# A nanobody against a LytTR family regulator: matching a mixed surface

A surface that mixes oily side chains, charges and exposed backbone poses a difficult problem for a binder. Covering hydrocarbon releases water, but covering a polar group is costly unless the binder supplies a new partner for it. The site studied here, on a LytTR family transcriptional regulator from Cytophagales, was such a mixture, built from an N-terminal segment, neighboring strands and a helix bearing acidic residues. All structures and binding effects described here were predicted by computation, and none was measured.

Target sequence: MLKVSQKEVLYIEGGKDYVKIVTPAKVYLMHETMKDMQENLGDKFIRVHRSYIVAADHIKIIKADAVVLSNDNQIPIGSLYKQELLDYFKK

Starting nanobody sequence: DVQLVESGGGVVQPGGSLRLSCVASGYTVSSLGLGWYRQAPGKEREKVAHIGLGGNLYYADSAKGRFTISRDESKNTVYLQMNSLRPEDTAAYYCRAFDSEYLVAYWGQGTLVTVSS

Folding the sequences together gives this model.
């Protein structure tokens, strides 16, 4: 059984029937919806786009329309998700 | 590793009730995302209900108003109370636990529910 420590996860990218769990070392596939993954991961992860959940601890920069992660990847911010992202860091 | 053991399945008439139980070992239920899935013969496995780590509840449309998921942390057990059962609820029911620390899912062996007159 392959285990992925949540501390290694940079972001999660959604597909129709699966999600991609992206770490610096490897990409894992899991049969989950984005909604269920968001519920399963709890507060250390933030949904920033209909197709992306990012690890809060790996966000370096929040730009107007994207977040920059610790590995310099840029993940788009969906307009419907922008306020929740900003509110996360005010708490 | 987490092990899950379901019980409470059986044969009931339409309109009847059953309560399924799932006892977890090797982990506490409060640290897991917990859910019930079912698979009818010839069909794909589908989610029925789940409790997220934050306590948020989800129910499939087919289960809303009839099924209730809950947990008892003192017994390390998650339940599915099934009321107003219908023949289309006939399936093997599986308990599933999700460990968010390691992003891994564990499954029980399943318990059979048959609803027939």
């Amino acid at each position: 059984m392959l285990k992925v420590s949540q501390k290694e996860v940079l972001y999660i990218e959604g597909g129709k029937d699966y999600v991609k769990i992206v770490t610096p070392a490897k990409v894992y596939l899991m049969h989950e919806t984005m909604k269920d993954m968001q519920e399963n991961l709890g507060d250390k992860f933030i949904r920033v786009h209909r197709s992306y959940i990012v690890a809060a601890d790996h966000i370096k920069i929040i730009k107007a329309d994207a977040v920059v992660l610790s590995n310099d990847n840029q993940i788009p911010i969906g307009s419907l998700y922008k306020q929740e992202l900003l509110d996360y860091f005010k708490k | 590793d987490v092990q899950l053991v379901e019980s409470g399945g059986g044969v009931v008439q339409p309109g009847g009730s059953l309560r399924l139980s799932c006892v977890a070992s090797g982990y506490t239920v409060s640290s897991l995302g917990l859910g019930w899935y079912r698979q009818a013969p010839g069909k794909e496995r589908e989610k029925v209900a789940h409790i997220g780590l934050g306590g948020n509840l989800y129910y499939a449309d087919s289960a809303k108003g009839r099924f209730t998921i809950s947990r008892d942390e003192s017994k390390n057990t998650v339940y599915l109370q099934m009321n107003s059962l219908r023949p289309e609820d006939t399936a093997a029911y599986y308990c599933r636990a999700f460990d968010s620390e390691y992003l891994v899912a564990y499954w029980g062996q399943g318990t059979l529910v048959t609803v027939s007159s």

Numbering runs sequentially along each chain, without an antibody scheme. In the starting model, the binder's CDR3 loop made backbone hydrogen bonds with the target's Val4 and Gln6 and covered its Ile21, Met30 and Leu41. Salt bridges joined the binder's Asp1, Lys47 and Arg96 to the target's Lys3, Asp36 and Glu32, respectively.

Every edit was to the binder. Each variant was built from and compared with the template, the best design up to that point.

## Arg96Ser/Phe98Val/Tyr102Phe

The predicted effect of Arg96Ser/Phe98Val/Tyr102Phe on binding, judged against the template, was a reduction. In CDR3, Arg96 had paired with the target's Glu32, Phe98 had rested on its Met30 and Asn40, and Tyr102 had lain against its Lys3 while bonding to Val4 through the backbone. The variant gave up a charge, a ring and a hydroxyl together and could not be placed reliably, so their separate costs were unknown.

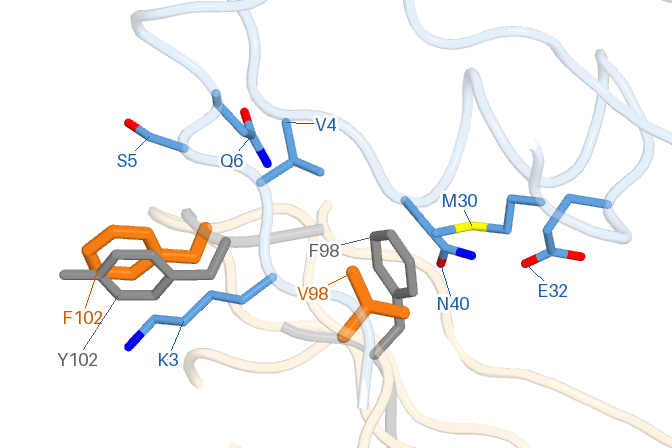
Tyr102Phe and Phe98Val near the target's Lys3, Val4, Met30 and Asn40, with old side chains in gray, new ones in orange and target residues in blue. Here and below, any dashes link polar atoms that lie close in one sampled model; only those that persist from model to model count as bonds in the text.

## Phe98Val

On its own, Phe98Val seemed to hurt predicted binding. No dependable model of the complex emerged. Valine is hydrophobic but short, and probably could not span the target's Met30 and Asn40 as the phenyl ring had.

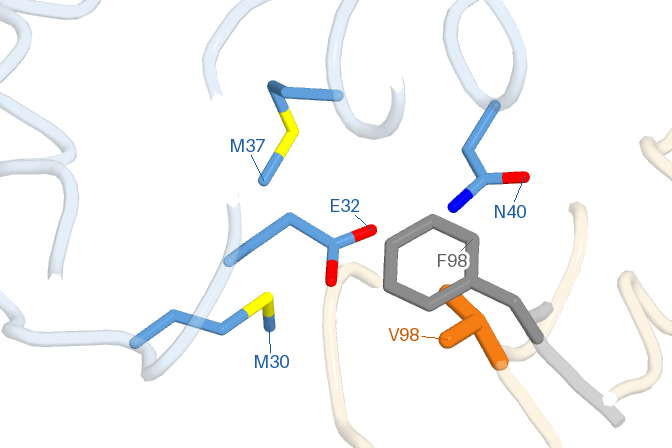
Phe98Val beside the target's Met30, Met37 and Asn40.

## Tyr102Ser

Compared with the template, Tyr102Ser was predicted to bind worse. Serine kept the backbone groups that had bonded to the target's Val4, yet the binder's position became uncertain. A plausible reading was that this position also needed a side chain long enough to engage the target's Lys3.

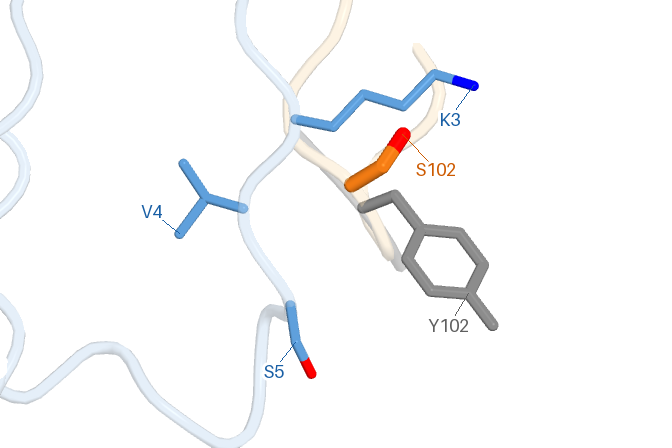
Tyr102Ser alongside the target's Lys3, Val4 and Ser5.

## Gly33Asp/Phe98Ile/Leu103Lys

The computed effect of Gly33Asp/Phe98Ile/Leu103Lys was weaker binding. Gly33, in CDR1, had only grazed the target's Asn40, whereas Leu103, in CDR3, had nestled against its Gln6, Ile21 and Leu41. A lysine charge in that largely oily setting could have been costly, as could losing the Phe98 ring, but the complex was too uncertain to show either.

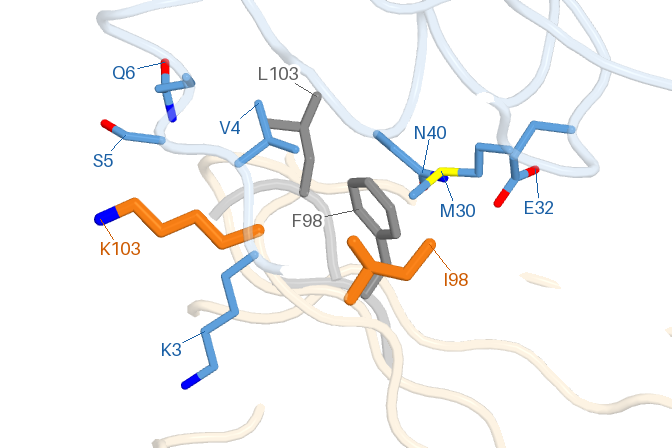
Leu103Lys and Phe98Ile, laid onto the template's pose, near the target's Val4, Gln6, Met30 and Asn40.

## Phe98Tyr

Phe98Tyr appeared to harm binding in the prediction. The edit added only a hydroxyl to the ring lying on the target's Met30 and Asn40, yet no convincing bound arrangement remained. Aromatic character was evidently insufficient, perhaps because the hydroxyl lacked room or a hydrogen-bond partner.

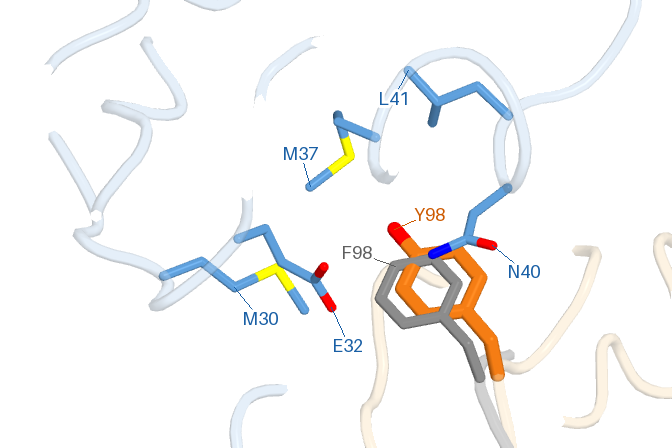
Phe98Tyr among the target's Met30, Met37, Asn40 and Leu41.

## Arg96Trp/Glu101Arg/Leu103Ile

Arg96Trp/Glu101Arg/Leu103Ile was computed to be a poorer binder than the template. It removed the charge facing the target's Glu32, reversed the charge at position 101, whose backbone had bonded to the target's Gln6, and moved the branch point of the side chain covering the target's Ile21. Without a trustworthy structure, these effects could not be separated.

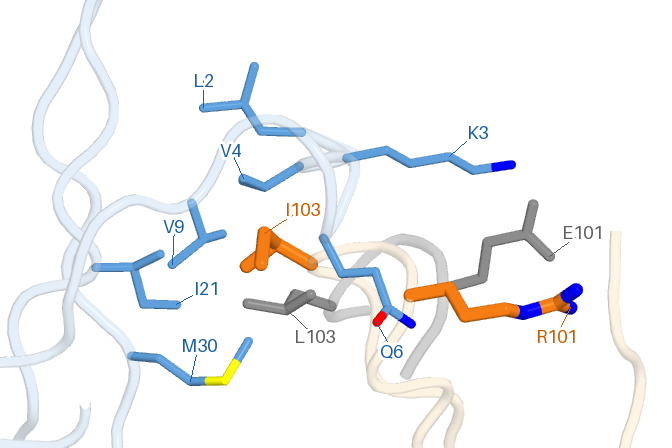
Leu103Ile and Glu101Arg, superimposed on the template's pose, with the target's Val4, Gln6, Val9 and Ile21.

## Leu53Gln

The effect of Leu53Gln was a predicted loss of binding strength. This CDR2 leucine had merely brushed the target's Glu39 and Asn40, and the glutamine variant found no well-defined placement. Such light contacts did not explain the result.

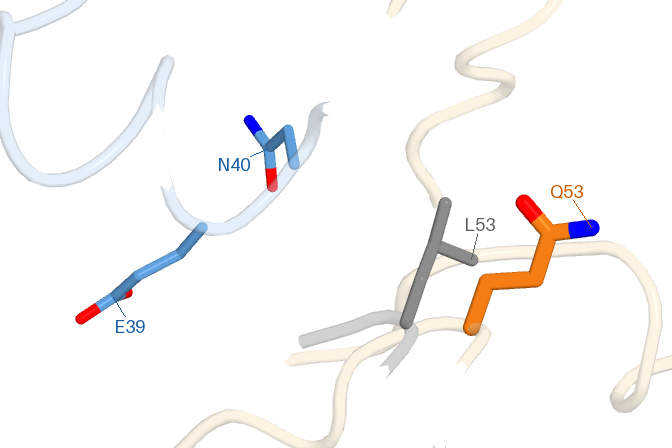
Leu53Gln next to the target's Glu39 and Asn40.

## Ala105Tyr

Ala105Tyr seemed to make little difference to predicted binding. The CDR3 alanine had scarcely reached the target's Met1, while tyrosine lay against its Met30 and Glu32 and hydrogen-bonded to the latter. The binder's Leu53 and Phe98 gained packing on the target's Asn40 and Leu41, respectively, but its Tyr106 lost contact with the target's Met1. Gains and losses may have cancelled. The starting design remained the template, with none of the edits so far retained.

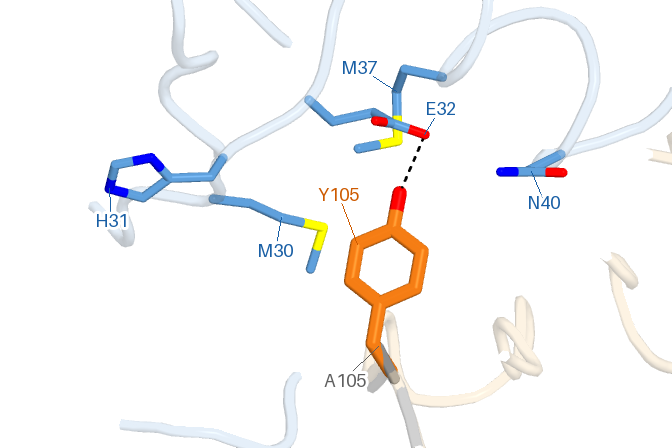
Ala105Tyr near the target's Met30, His31 and Glu32.

## Leu53Glu/Leu103Gly/Tyr106Lys

Set against the template, Leu53Glu/Leu103Gly/Tyr106Lys was predicted to bind less well. It put an acid near the target's Glu39, deleted the side chain covering its Ile21 and Leu41, and replaced a CDR3 ring lying on its Met1. Repulsion and lost hydrophobic contact were both plausible causes, though the binding geometry was unresolved.

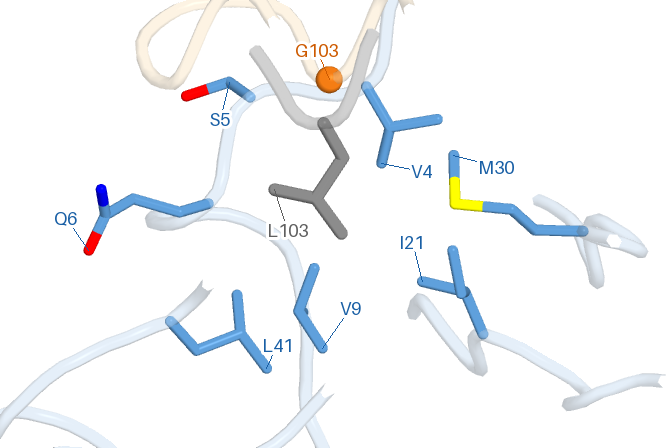
Leu103Gly, placed on the template's pose, facing the target's Val4, Gln6, Ile21 and Leu41.

## Gly33Leu/Ser100Pro/Tyr106Phe

The modelled effect of Gly33Leu/Ser100Pro/Tyr106Phe on binding was unfavorable. Ser100, in CDR3, had made a backbone hydrogen bond to the target's Gln6, and proline both restricts the backbone and lacks an amide hydrogen. The other edits added bulk near the target's Asn40 and removed a hydroxyl from the ring on its Met1. No reliable complex was obtained to distinguish these possibilities.

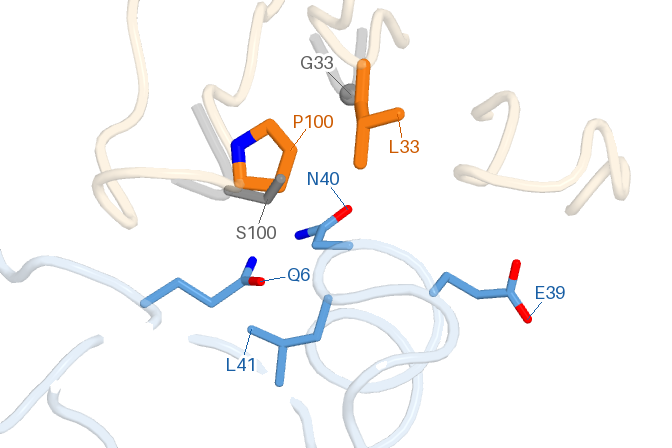
Ser100Pro and Gly33Leu with the target's Gln6, Glu39, Asn40 and Leu41.

## Gly52Tyr

Gly52Tyr seemed to help predicted binding. The CDR2 glycine had made only glancing contact with the target's Glu39. Tyrosine lay across the helix residues Asp36, Glu39 and Asn40 and hydrogen-bonded to Asp36. Its broad ring and hydroxyl probably suited this polar surface by covering it while offering a bonding partner. Although the binder's Leu103 lost its backbone bond to the target's Val4, this variant became the template.

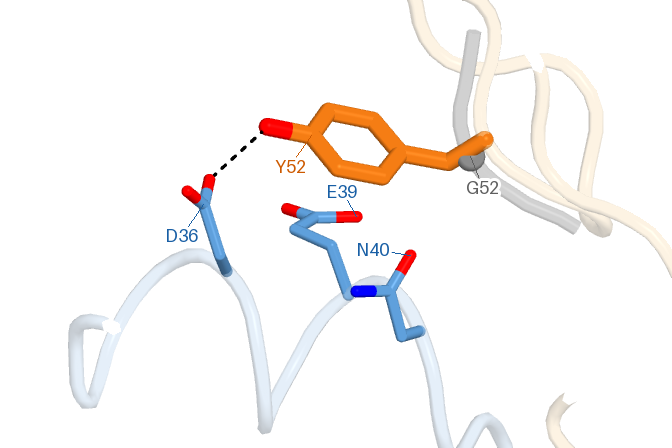
Gly52Tyr against the target's Asp36, Glu39 and Asn40.

## Gly54Thr

Relative to the new template, Gly54Thr was predicted to bind better. This CDR2 glycine had had no persistent contact with the target. Threonine packed against the target's Glu39 and hydrogen-bonded to it, including a link between the two backbones. The binder's Leu53 also settled onto the target's Asn40, and its Leu103 recovered the bond to Val4. A small polar side chain may have steadied the loop against the helix, and the edit was carried forward.

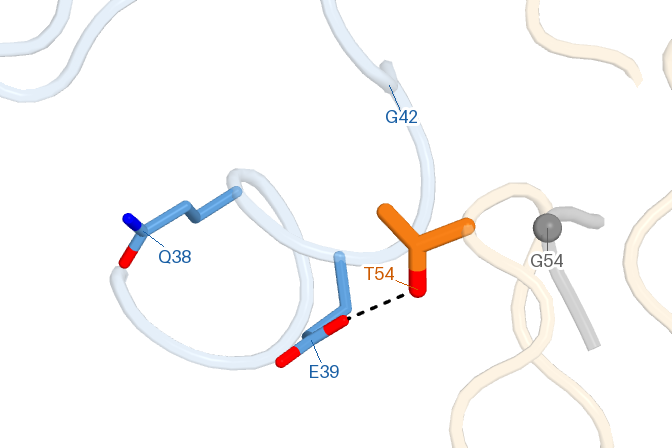
Gly54Thr beside the target's Gln38, Glu39 and Gly42.

## Asp99Leu/Tyr102Glu/Ala105Trp

The predicted effect of Asp99Leu/Tyr102Glu/Ala105Trp, judged against the template, was an improvement. Glu102 preserved tyrosine's packing on the target's Lys3 and its backbone bond to Val4, and added a salt bridge to Lys3. A ring was thus dispensable here, at least in this combination.

Trp105 packed on and hydrogen-bonded to the target's Glu32, where alanine had only skimmed its Met1 and Met30. Position 99 made no lasting contact before or after, while the binder's Leu103 extended its packing to the target's Val9. No single edit could be credited, and all three entered the template.

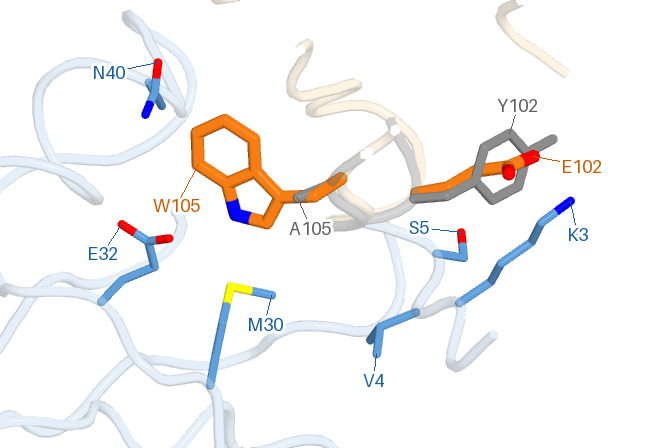
Tyr102Glu and Ala105Trp with the target's Lys3, Val4, Met30 and Glu32.

## Arg96Leu

Arg96Leu appeared to weaken the modelled binding. Arginine had formed a salt bridge with the target's Glu32, whereas leucine made no sustained contact with the target. The loss of that charge pair was the likely cause, consistent with the earlier variants carrying serine or tryptophan here.

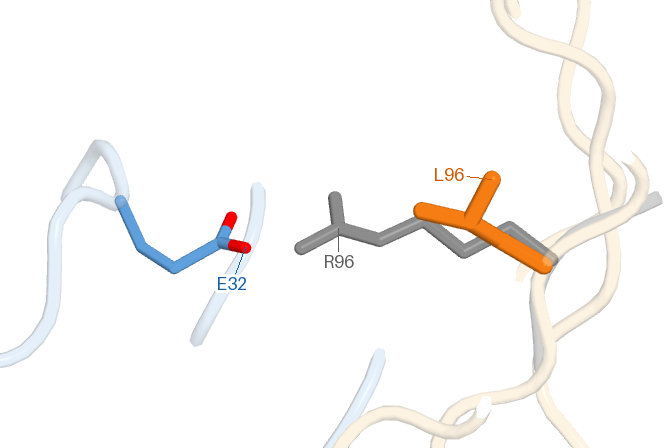
Arg96Leu opposite the target's Glu32.

## Phe98Asn

Phe98Asn was predicted to bind far worse than the template. The ring had by now covered the target's Leu41 as well as Met30 and Asn40, and with asparagine the complex could no longer be modelled with confidence. A small polar amide was presumably a poor substitute on this largely hydrophobic patch.

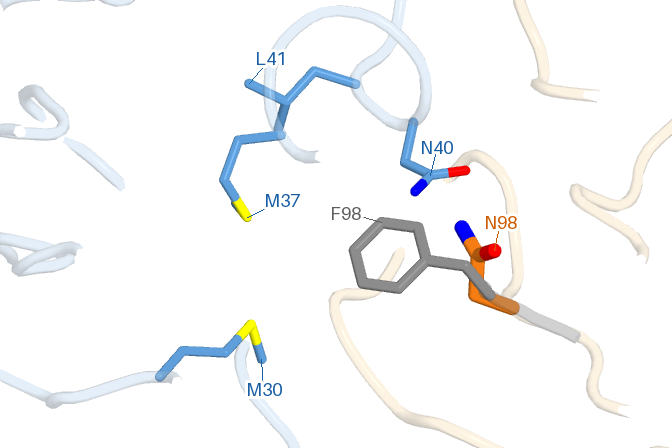
Phe98Asn amid the target's Met30, Met37, Asn40 and Leu41.

## Leu53Tyr/Phe98Thr/Ser100Phe

The computed effect of Leu53Tyr/Phe98Thr/Ser100Phe was a large reduction in binding. Leu53 had packed on the target's Asn40 and bonded to the backbone of its Glu39, and Ser100 had bonded to its Gln6. Rings at these positions might have crowded the interface, but the variant lacked a credible placement, and removing Phe98 could alone have accounted for the loss.

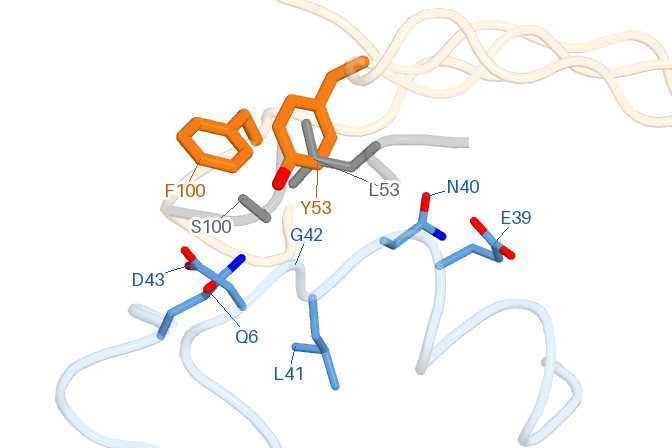
Leu53Tyr and Ser100Phe near the target's Gln6, Glu39, Asn40 and Leu41.

## Leu103Thr

Leu103Thr seemed to hurt predicted binding severely. Threonine kept the backbone bond to the target's Val4 and added packing and a further hydrogen bond there, but lost leucine's contacts with Gln6, Val9, Ile21 and Leu41. Elsewhere, the binder's Trp105 gained contact with the target's Met30, while the Glu102 salt bridge to Lys3 and the Leu53 backbone bond to Glu39 disappeared. The added polar bond apparently could not compensate for leaving the hydrophobic cluster uncovered.

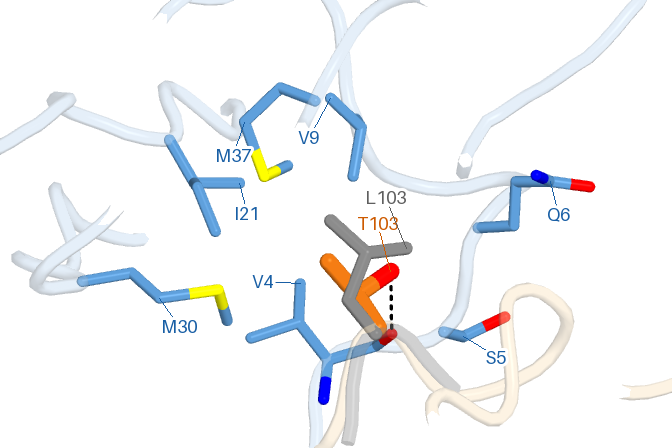
Leu103Thr with the target's Val4, Gln6, Val9 and Ile21.

## Phe98Lys/Glu101Ala/Leu103Tyr

Against the template, Phe98Lys/Glu101Ala/Leu103Tyr was predicted to bind much more weakly, and its orientation was uncertain. It brought a charge toward the target's Met30 and Leu41 and a bulky phenol toward its Val9 and Ile21. Either could have disrupted packing. Glu101 had bonded to the target's Gln6 through backbone atoms, which alanine retained, but that edit was not isolated.

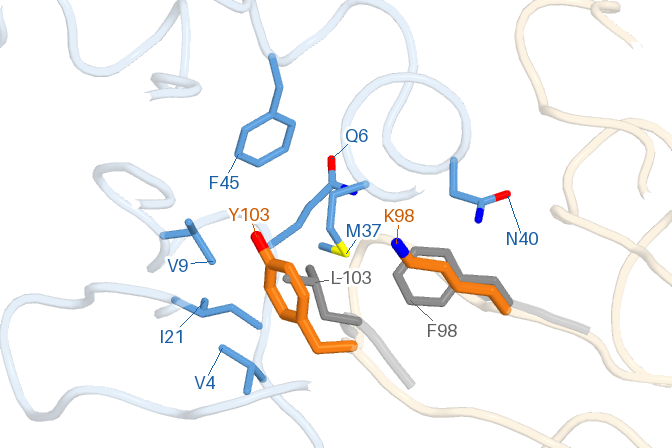
Leu103Tyr and Phe98Lys, overlaid on the template's pose, near the target's Val9, Ile21, Met37 and Asn40.

## The resulting design

The best design carried Gly52Tyr/Gly54Thr/Asp99Leu/Tyr102Glu/Ala105Trp. It was predicted to bind far better than the starting nanobody, although its interface was modelled with only moderate confidence. In CDR2, the unedited His50 and Asn56 also hydrogen-bonded to the target's Asn40 and Glu39, respectively.

Final sequence: DVQLVESGGGVVQPGGSLRLSCVASGYTVSSLGLGWYRQAPGKEREKVAHIYLTGNLYYADSAKGRFTISRDESKNTVYLQMNSLRPEDTAAYYCRAFLSEELVWYWGQGTLVTVSS

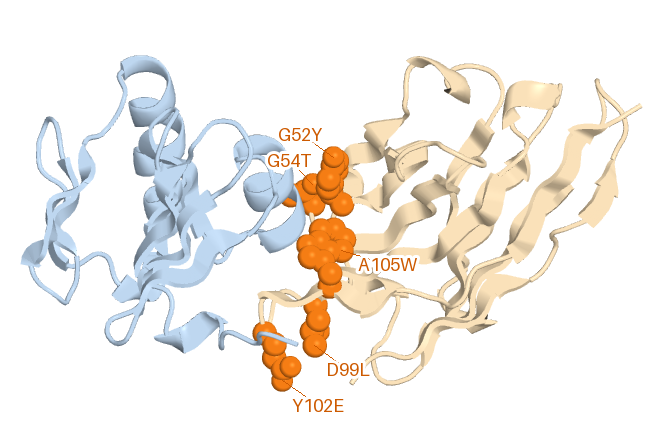
The whole final complex, with the target in pale blue, the binder in pale orange and side chains that differ from the start as orange spheres.

## What this target wants from a binder

The predictions favored a closely fitted hydrophobic center, with the binder's Phe98 on the target's Met30, Asn40 and Leu41, and its Leu103 on Val9, Ile21 and Leu41. Every variant that replaced either fared worse, although at position 103 only threonine was tested alone. Beside this center, the models retained backbone bonds from binder residues 100 to 103 to the target's Val4 and Gln6.

Around the edge, the predictions favored polar complementarity: the binder's Tyr52 and Thr54 against the helix bearing Asp36 and Glu39, with Leu53 kept between them, and its Arg96 opposite the target's Glu32. Glutamate at binder position 102, facing the target's Lys3, and tryptophan at 105 were supported only jointly, together with Leu99.

The predictions argued against shrinking Phe98 or adding a hydroxyl to it, putting a small polar residue at 103, shortening 102 to serine, exchanging Leu53 for glutamine, and removing the charge at 96.